Reshaping a minibinder against succinate dehydrogenase assembly factor 2

This site asks a small helical protein to cover a long, chemically uneven surface. One end is rich in leucine and phenylalanine, the middle mixes hydrophobic and polar side chains, and the far end offers charges and exposed backbone. A binder has to bury the oily parts while supplying partners for the polar groups it covers.

The target is mitochondrial succinate dehydrogenase assembly factor 2 from Dracunculus medinensis, possibly a single domain of it. Nothing here is measured: the structures are predicted, and each change in binding reflects how a model rates that variant's interface.

Target sequence: MTFVFLQLFLTVEQFSILNYRNETVETLRSRLIYQSKKRGILENDILIGGFAEINSLKNLNYSQLIEYDKIINGEHNEWDLYYYLSGRKELPADLKNSEVFKIIIDFVNEKKRRSFDKKKKIFV

The starting binder has 82 residues and three helices: QSPLDMSPDQLMDRFLHPSPEQRAEIGKLIPRGMEAVREIHRLSPQIMNSMSDEEHERLMAQFRAAFEEAERISAQIDRVLQ

Computed backbone of the complex, before any changes:
């Protein structure tokens, strides 16, 4: 009964802010970095782990860390994540509309471009 | 109309239905509860957009305090309505 008045005004999101997965933001960031480096396939260790390593996920605000958690620990299997990140498979709606997934894809594409540029310089 | 935009009288008429004796007491509590609720709404986007661990924890301390106050006022309203 203590929440009848509160329920008029507050969202489920606001109630969840108090204790997202019972973690501080420091613990959340550390866990996500670890899980990014420990995928199920080497390709994602490189792509997802590399994304998490470059800035230690400090390029993401709190809302984006929560979305990142849902992406890398959600319902998409490792091979699908790889095919989405490499551009081999059309993105489902949840990932197509995710600002965080766009950030990861931009990282992957920039990494490919830099690798190509290195090979190009070798032949000059 | 959003509940955030309602007067104490509107909130009581629509949602709480106090007796005449209860109405004066609850009417004093609602503005205090709304102040805490507005603080929660003000802090929520700042918490969600926080970039540093230090800023996040500073905002969370304020958010917890506002949430506890809102819960305390809500419990007082419930006790009056009993």

In the starting model, the binder's N-terminal region and early second helix gather around target F5, L8 and F9. The rest of that helix runs past target Q14 and I17 to Y62, and the third helix returns from target V25 toward the target's N-terminus. All replacements are in the binder, and each candidate is built on the best design so far and compared with it.

The first candidate, H41Q/S50A/E57Q/S74L, ranks far worse. It yields no reliable bound structure, so its contacts are unknown. Originally, binder H41 hydrogen-bonds to target Q14 and the F9 backbone, binder S50 pairs with the target Y62 backbone, and binder S74 bonds to the target T2 backbone. Leucine cannot replace that last bond, but no single replacement can be blamed.

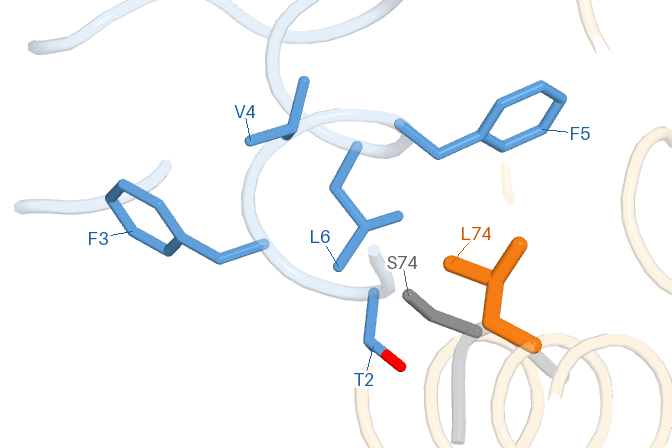
S74L is shown near target T2, F3, V4, F5 and L6, with the old side chain gray, the new one orange and target residues blue. Each close-up shows one of several predicted models, with close polar atoms joined by dashes; a bond that most other predictions lack is treated as absent in the text.

E71I, in the third helix, is predicted to destabilize the complex. The isoleucine keeps the glutamate's contact with target L6 and adds target F3. A hydrophobic side chain looks suited to these neighbours, so the contacts do not explain the loss.

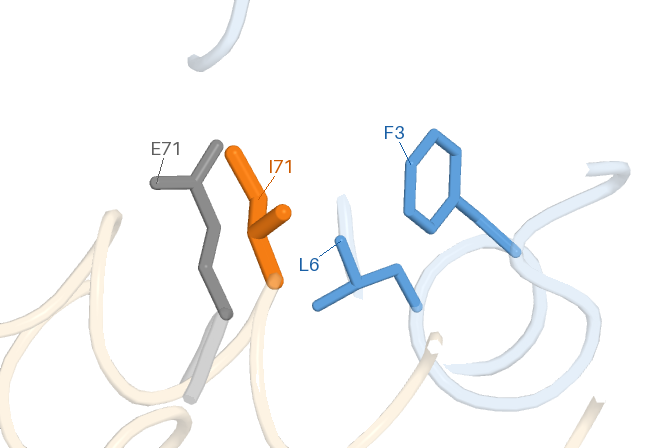
E71I is shown with target F3 and L6.

With P3Y/S50V/D53W/A70L, the modelled interface deteriorates sharply. No dependable pose emerges. Tryptophan removes binder D53's salt bridge to target R29, and tyrosine puts a larger ring where binder P3 rests against target L8 and F9. Lost charge pairing and crowding are both possible causes.

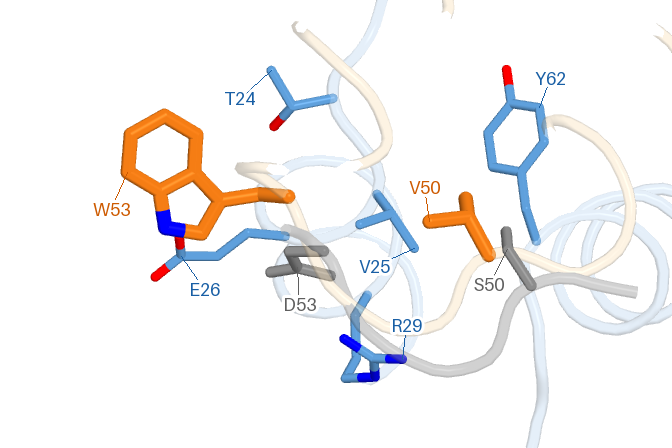
D53W and S50V are shown with target T24, V25, E26, R29 and Y62.

S44A is predicted to bind more weakly. In the second helix, the serine hydrogen-bonds to target Q14, whereas alanine only grazes target Q14 and I17. Since only a hydroxyl is removed, that bond is the likely reason, although binder D53 also moves near the like-charged target E26.

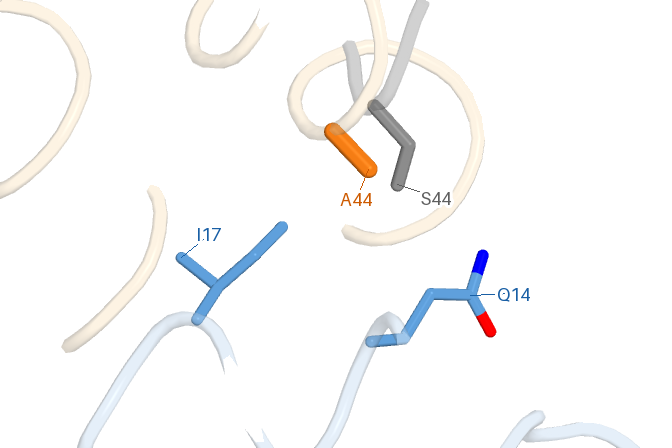
S44A is shown with target Q14 and I17.

P3V/I40L ranks worse. Valine in the N-terminal loop keeps target F9 but lets go of L8, and leucine in the second helix scarcely reaches target L10, which the isoleucine lay against. Both remain hydrophobic, suggesting that shape matters here as well as chemistry.

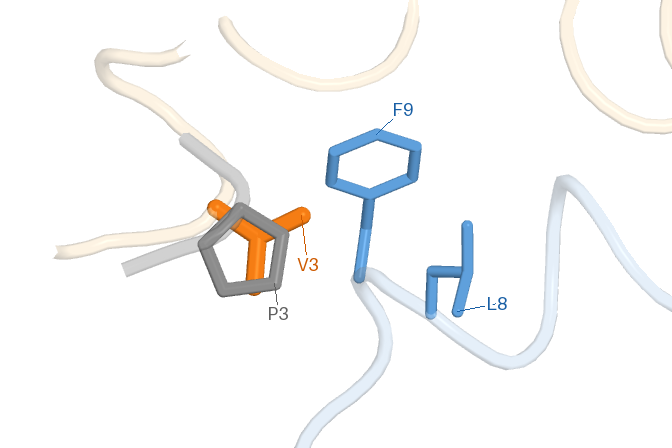
P3V is shown with target L8 and F9.

H56F/E57K/S74T/A75R is predicted to stabilize the complex and becomes the best design so far. Early in the third helix, binder F56 keeps target V25 and Y62 and adds T24, which binder K57 now also contacts. Farther along, binder T74 lies against target T2 and F5 without the serine's hydrogen bond, and binder R75 largely leaves target T2. Target F5 gains binder L16 but loses I30, M34 and I77. Fuller coverage of target T24 may be the benefit, though this candidate cannot separate its replacements.

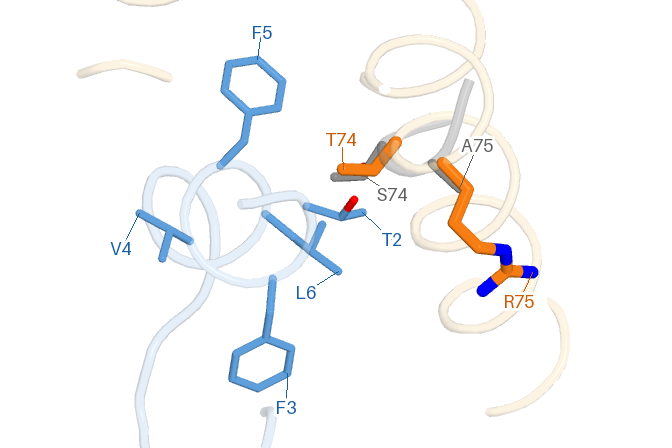
S74T and A75R are shown with target T2, F3, V4, F5 and L6.

S44P/F63L is predicted to be harmful. Proline gives up the hydrogen bond to target Q14, touches target L18 instead and may strain the second helix. In the third helix, binder F63 spans target Q14, I17 and L18, while leucine merely brushes L18. Binder I47 also loses target I17 and Y62, suggesting that the middle of the interface slips.

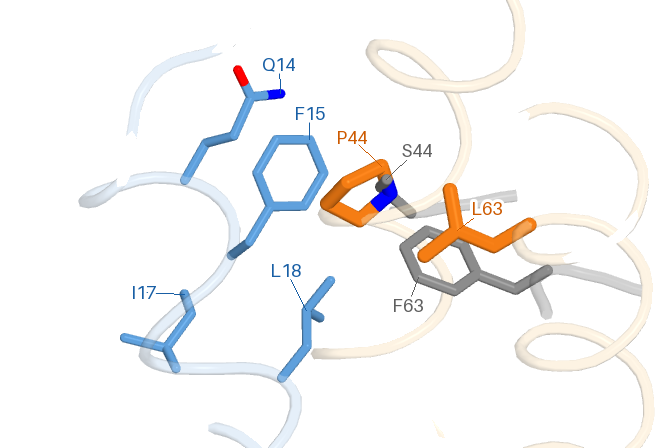
S44P and F63L are shown with target Q14, F15, I17 and L18.

D53I/I77V ranks far worse. The model cannot place this binder with confidence. In the best design so far, the binder's D53 hydrogen-bonds to target T24 and the backbone of V25 and E26, while its I77 hardly meets target F5. Isoleucine has no polar side chain to offer, which makes D53I the likelier, though unproven, cause.

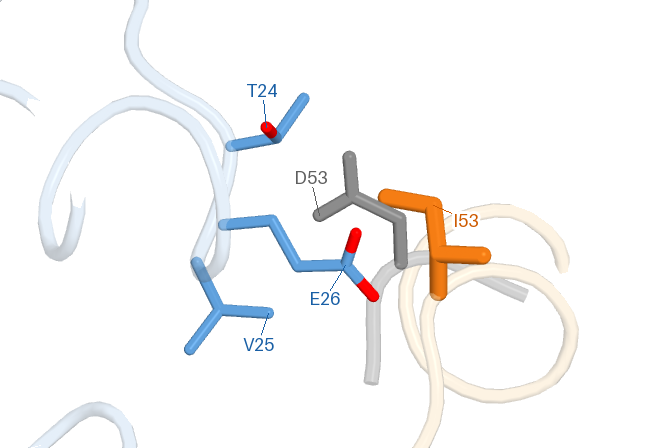
D53I, laid onto the earlier design's pose, is shown with target T24, V25 and E26.

The modelled interface improves with G33M/S52E, and both replacements are carried forward. Glycine in the second helix makes no steady contact, whereas methionine reaches target F5 and F9. Loop position 52 stays at the fringe of target V25 and E26. Binder A70 and E71 also gain target L6 and F3, respectively, while some contact with target T2 is lost. A flexible hydrophobic chain filling space beside aromatic rings is a plausible explanation, but G33M is not tested alone.

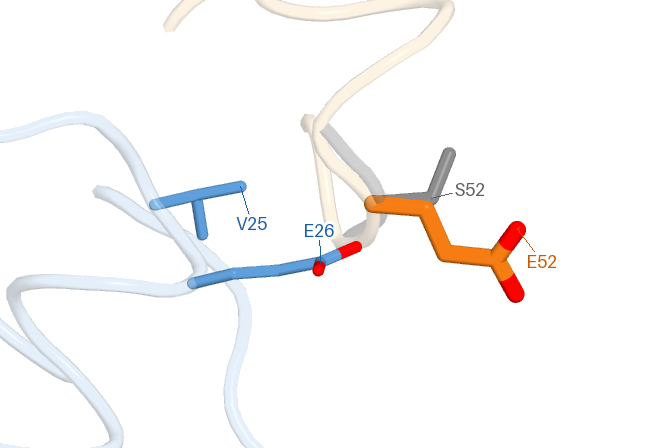
S52E is shown with target V25 and E26.

F56H, which restores the original histidine, is predicted to weaken binding. Histidine retains target V25 and Y62 but loses T24, and binder M48 loses a backbone hydrogen bond to target Y62. This reversal isolates a contribution from phenylalanine, probably because its larger, nonpolar ring fills the space better. F56 stays in the binder.

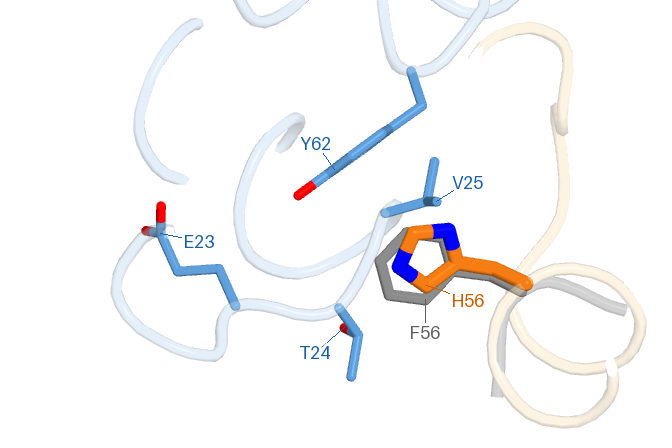
F56H is shown with target E23, T24, V25 and Y62.

L4Q/M34F/V37T/I47F is predicted to destabilize the complex severely. Binder Q4 trades hydrophobic contact with target F9 for a hydrogen bond to its backbone. Binder F34 and T37 still touch target F9, with T37 adding L10, while binder F47 keeps target I17 but loses Y62. Added polarity around an aromatic ring and a poorer fit at position 47 could both contribute.

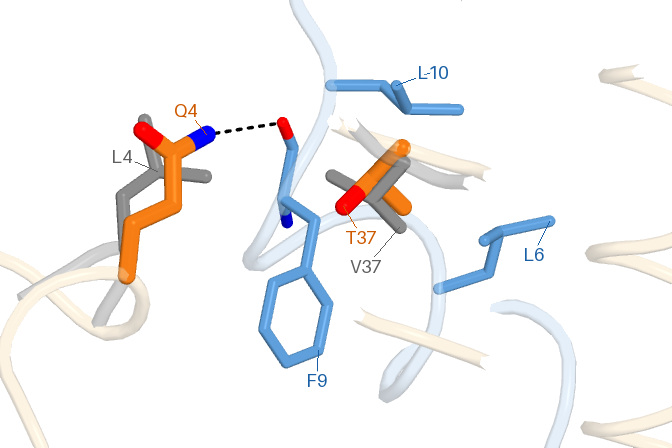
V37T and L4Q are shown with target L6, F9 and L10.

P3S/I47L/F56L/M60I also ranks far worse. Binder S3 and L47 keep their predecessors' partners, and the serine adds a hydrogen bond to the target L8 backbone. However, binder L56 misses target T24, and binder I60 gives up target I17 for a faint touch on Y62. Binder M48 loses target Y62, and binder D53 its bond to target T24. The shorter reach of the third-helix side chains may loosen this region.

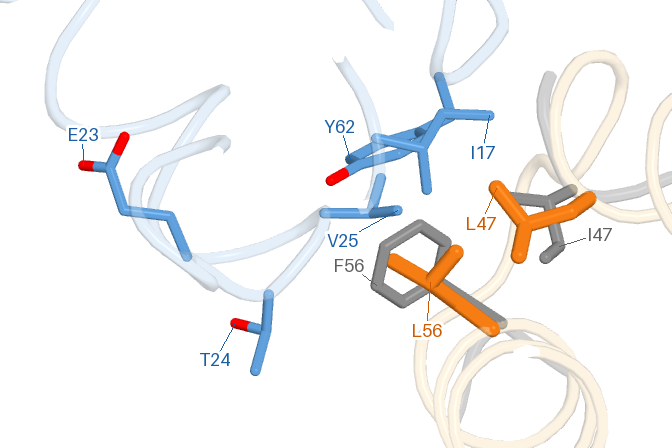
F56L and I47L are shown with target I17, E23, T24, V25 and Y62.

R64M is predicted to bind more tightly and becomes the best design so far. The third-helix arginine only skims target L18, but methionine settles against both L18 and R21 of the target. An uncharged chain probably suits the leucine and avoids placing a positive charge near target R21. The predicted gain comes despite binder F67 losing target F15.

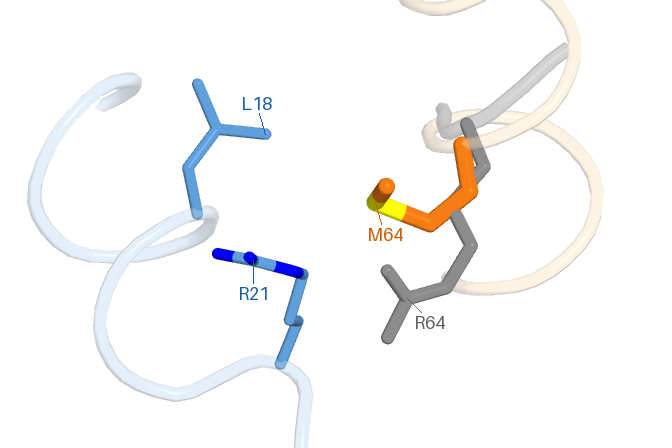
R64M is shown with target L18 and R21.

P45L/M51S/K57Y/F63Q is predicted to be very harmful. No trustworthy pose is found. Beforehand, binder M51 lies along target N59, L60 and N61, binder F63 covers target Q14, I17 and L18, and binder K57 touches target T24, while binder P45 is peripheral. Making the methionine and phenylalanine polar may remove important hydrophobic support, but the effects cannot be separated.

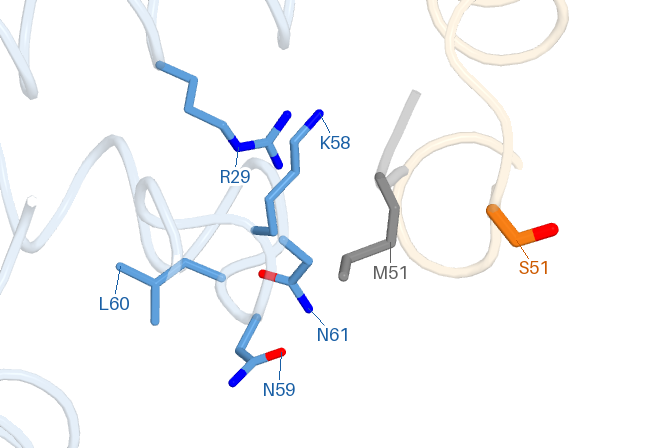
M51S, laid onto the earlier design's pose, is shown with target R29, K58, N59, L60 and N61.

Under P3A/H41Q/M48D/M51P, the modelled interface deteriorates greatly. Binder A3 keeps its contacts, and binder Q41 preserves the histidine's hydrogen bonds. At the end of the second helix, binder M48 nestles among target E13, I17, Y62, S63 and I66, whereas aspartate only hydrogen-bonds to S63. Binder P51 loses the target N59 to N61 loop and the backbone bond to target R29. The methionines' lost coverage is the most evident explanation.

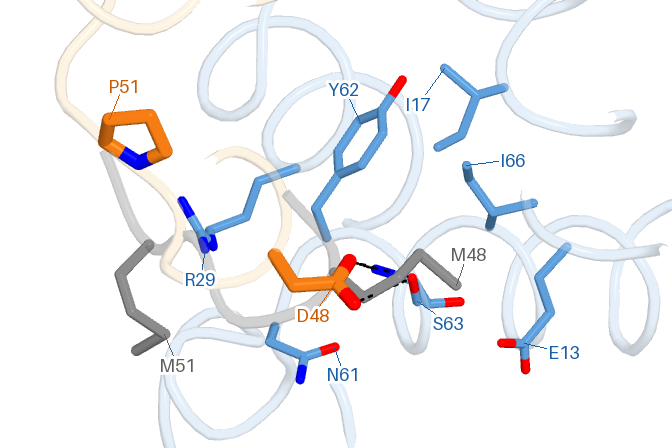
M48D and M51P are shown with target E13, I17, R29, N61, Y62, S63 and I66.

I40N/M48S ranks far worse. Its bound position is too uncertain to inspect. Binder I40 had covered target L10 and Q14, and serine is too short to fill the space that binder M48 occupied. The result fits a need for hydrophobic bulk along the second helix, without showing which position matters more.

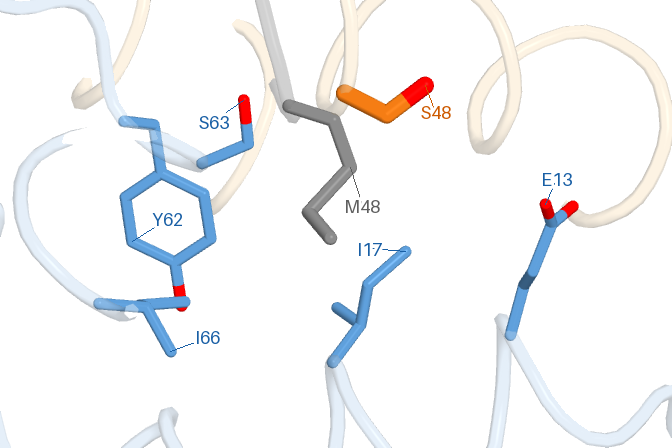
M48S is shown with target E13, I17, Y62, S63 and I66.

P3M/S44L is predicted to bind much more weakly. Binder M3 retains target L8 and F9. Binder L44 touches target E13, Q14 and I17 but cannot hydrogen-bond to Q14, and binder I47 and F63 lose target I17 and L18, respectively. The leucine may wedge the surfaces apart. Alanine, proline and leucine at position 44 all forfeit the same bond, though only alanine is tested alone.

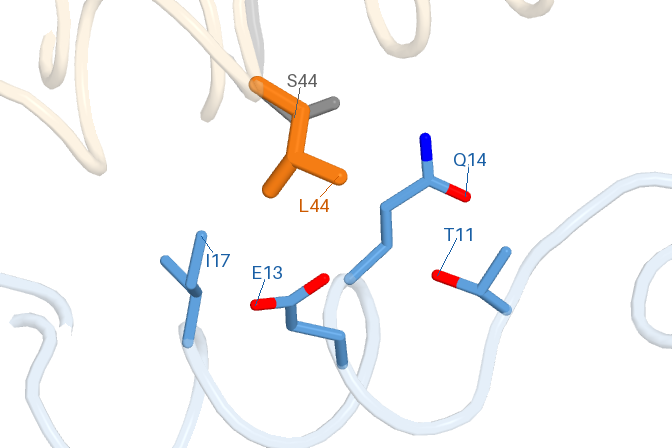
S44L is shown with target T11, E13, Q14 and I17.

M33L/P45H/F56V/A70I is predicted to destabilize the complex. Binder L33 keeps target F5 but loses F9, and binder V56 lacks target T24, as histidine and leucine did. Binder H45 stays marginal and binder I70 still meets target L6, while binder I40 loses target L10 and Q14. Reduced reach at positions 33 and 56 may account for the decline.

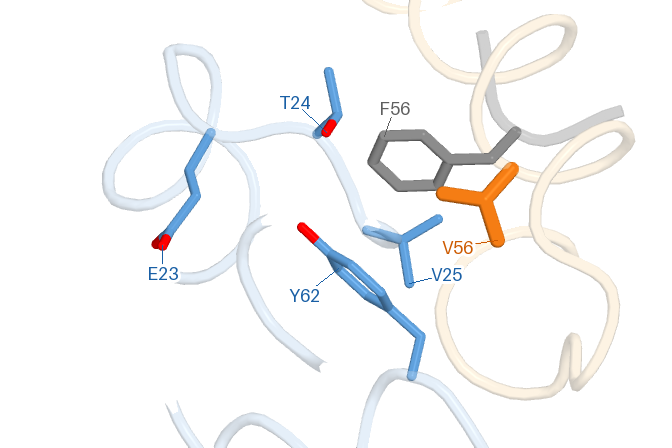
F56V is shown with target E23, T24, V25 and Y62.

The best design overall is therefore the candidate that introduced R64M, carrying G33M/S52E/H56F/E57K/R64M/S74T/A75R. It ranks far better than the start, and its interface is predicted with confidence.

Final sequence: QSPLDMSPDQLMDRFLHPSPEQRAEIGKLIPRMMEAVREIHRLSPQIMNSMEDEEFKRLMAQFMAAFEEAERITRQIDRVLQ

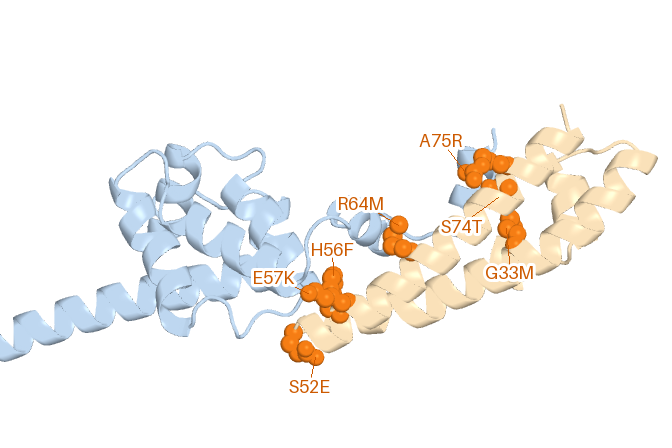
The whole final complex is shown with the target pale blue, the binder pale orange and side chains that differ from the start as orange spheres.

The predictions favor hydrophobic side chains with enough reach, interspersed with well-placed polar groups. Around target F5, L8 and F9, the favored binder presents P3, L4, L11, F15, L16, M33, M34 and V37. Across target L10, Q14, I17 and L18, it uses I40, I47, M60, F63 and F67, with S44 and H41 hydrogen-bonding to target Q14. At the far end, binder M48 and M51 cover the target stretch from N59 to I66, and binder D53 bonds to the target T24 to E26 segment.

The clearest preferences, each isolated by a single replacement, are for a small hydroxyl at binder position 44, phenylalanine over histidine at 56 and methionine over arginine at 64. On the weaker evidence of combined replacements, the predictions discourage shortening or adding polarity to binder M48, M51 and F63, making D53 hydrophobic, or introducing polar side chains around target F9. Extra hydrophobic contact is not sufficient in itself, as E71I shows: the modelled gains come where a side chain appears to fill available space while the neighbouring hydrogen bonds to target Q14 are preserved.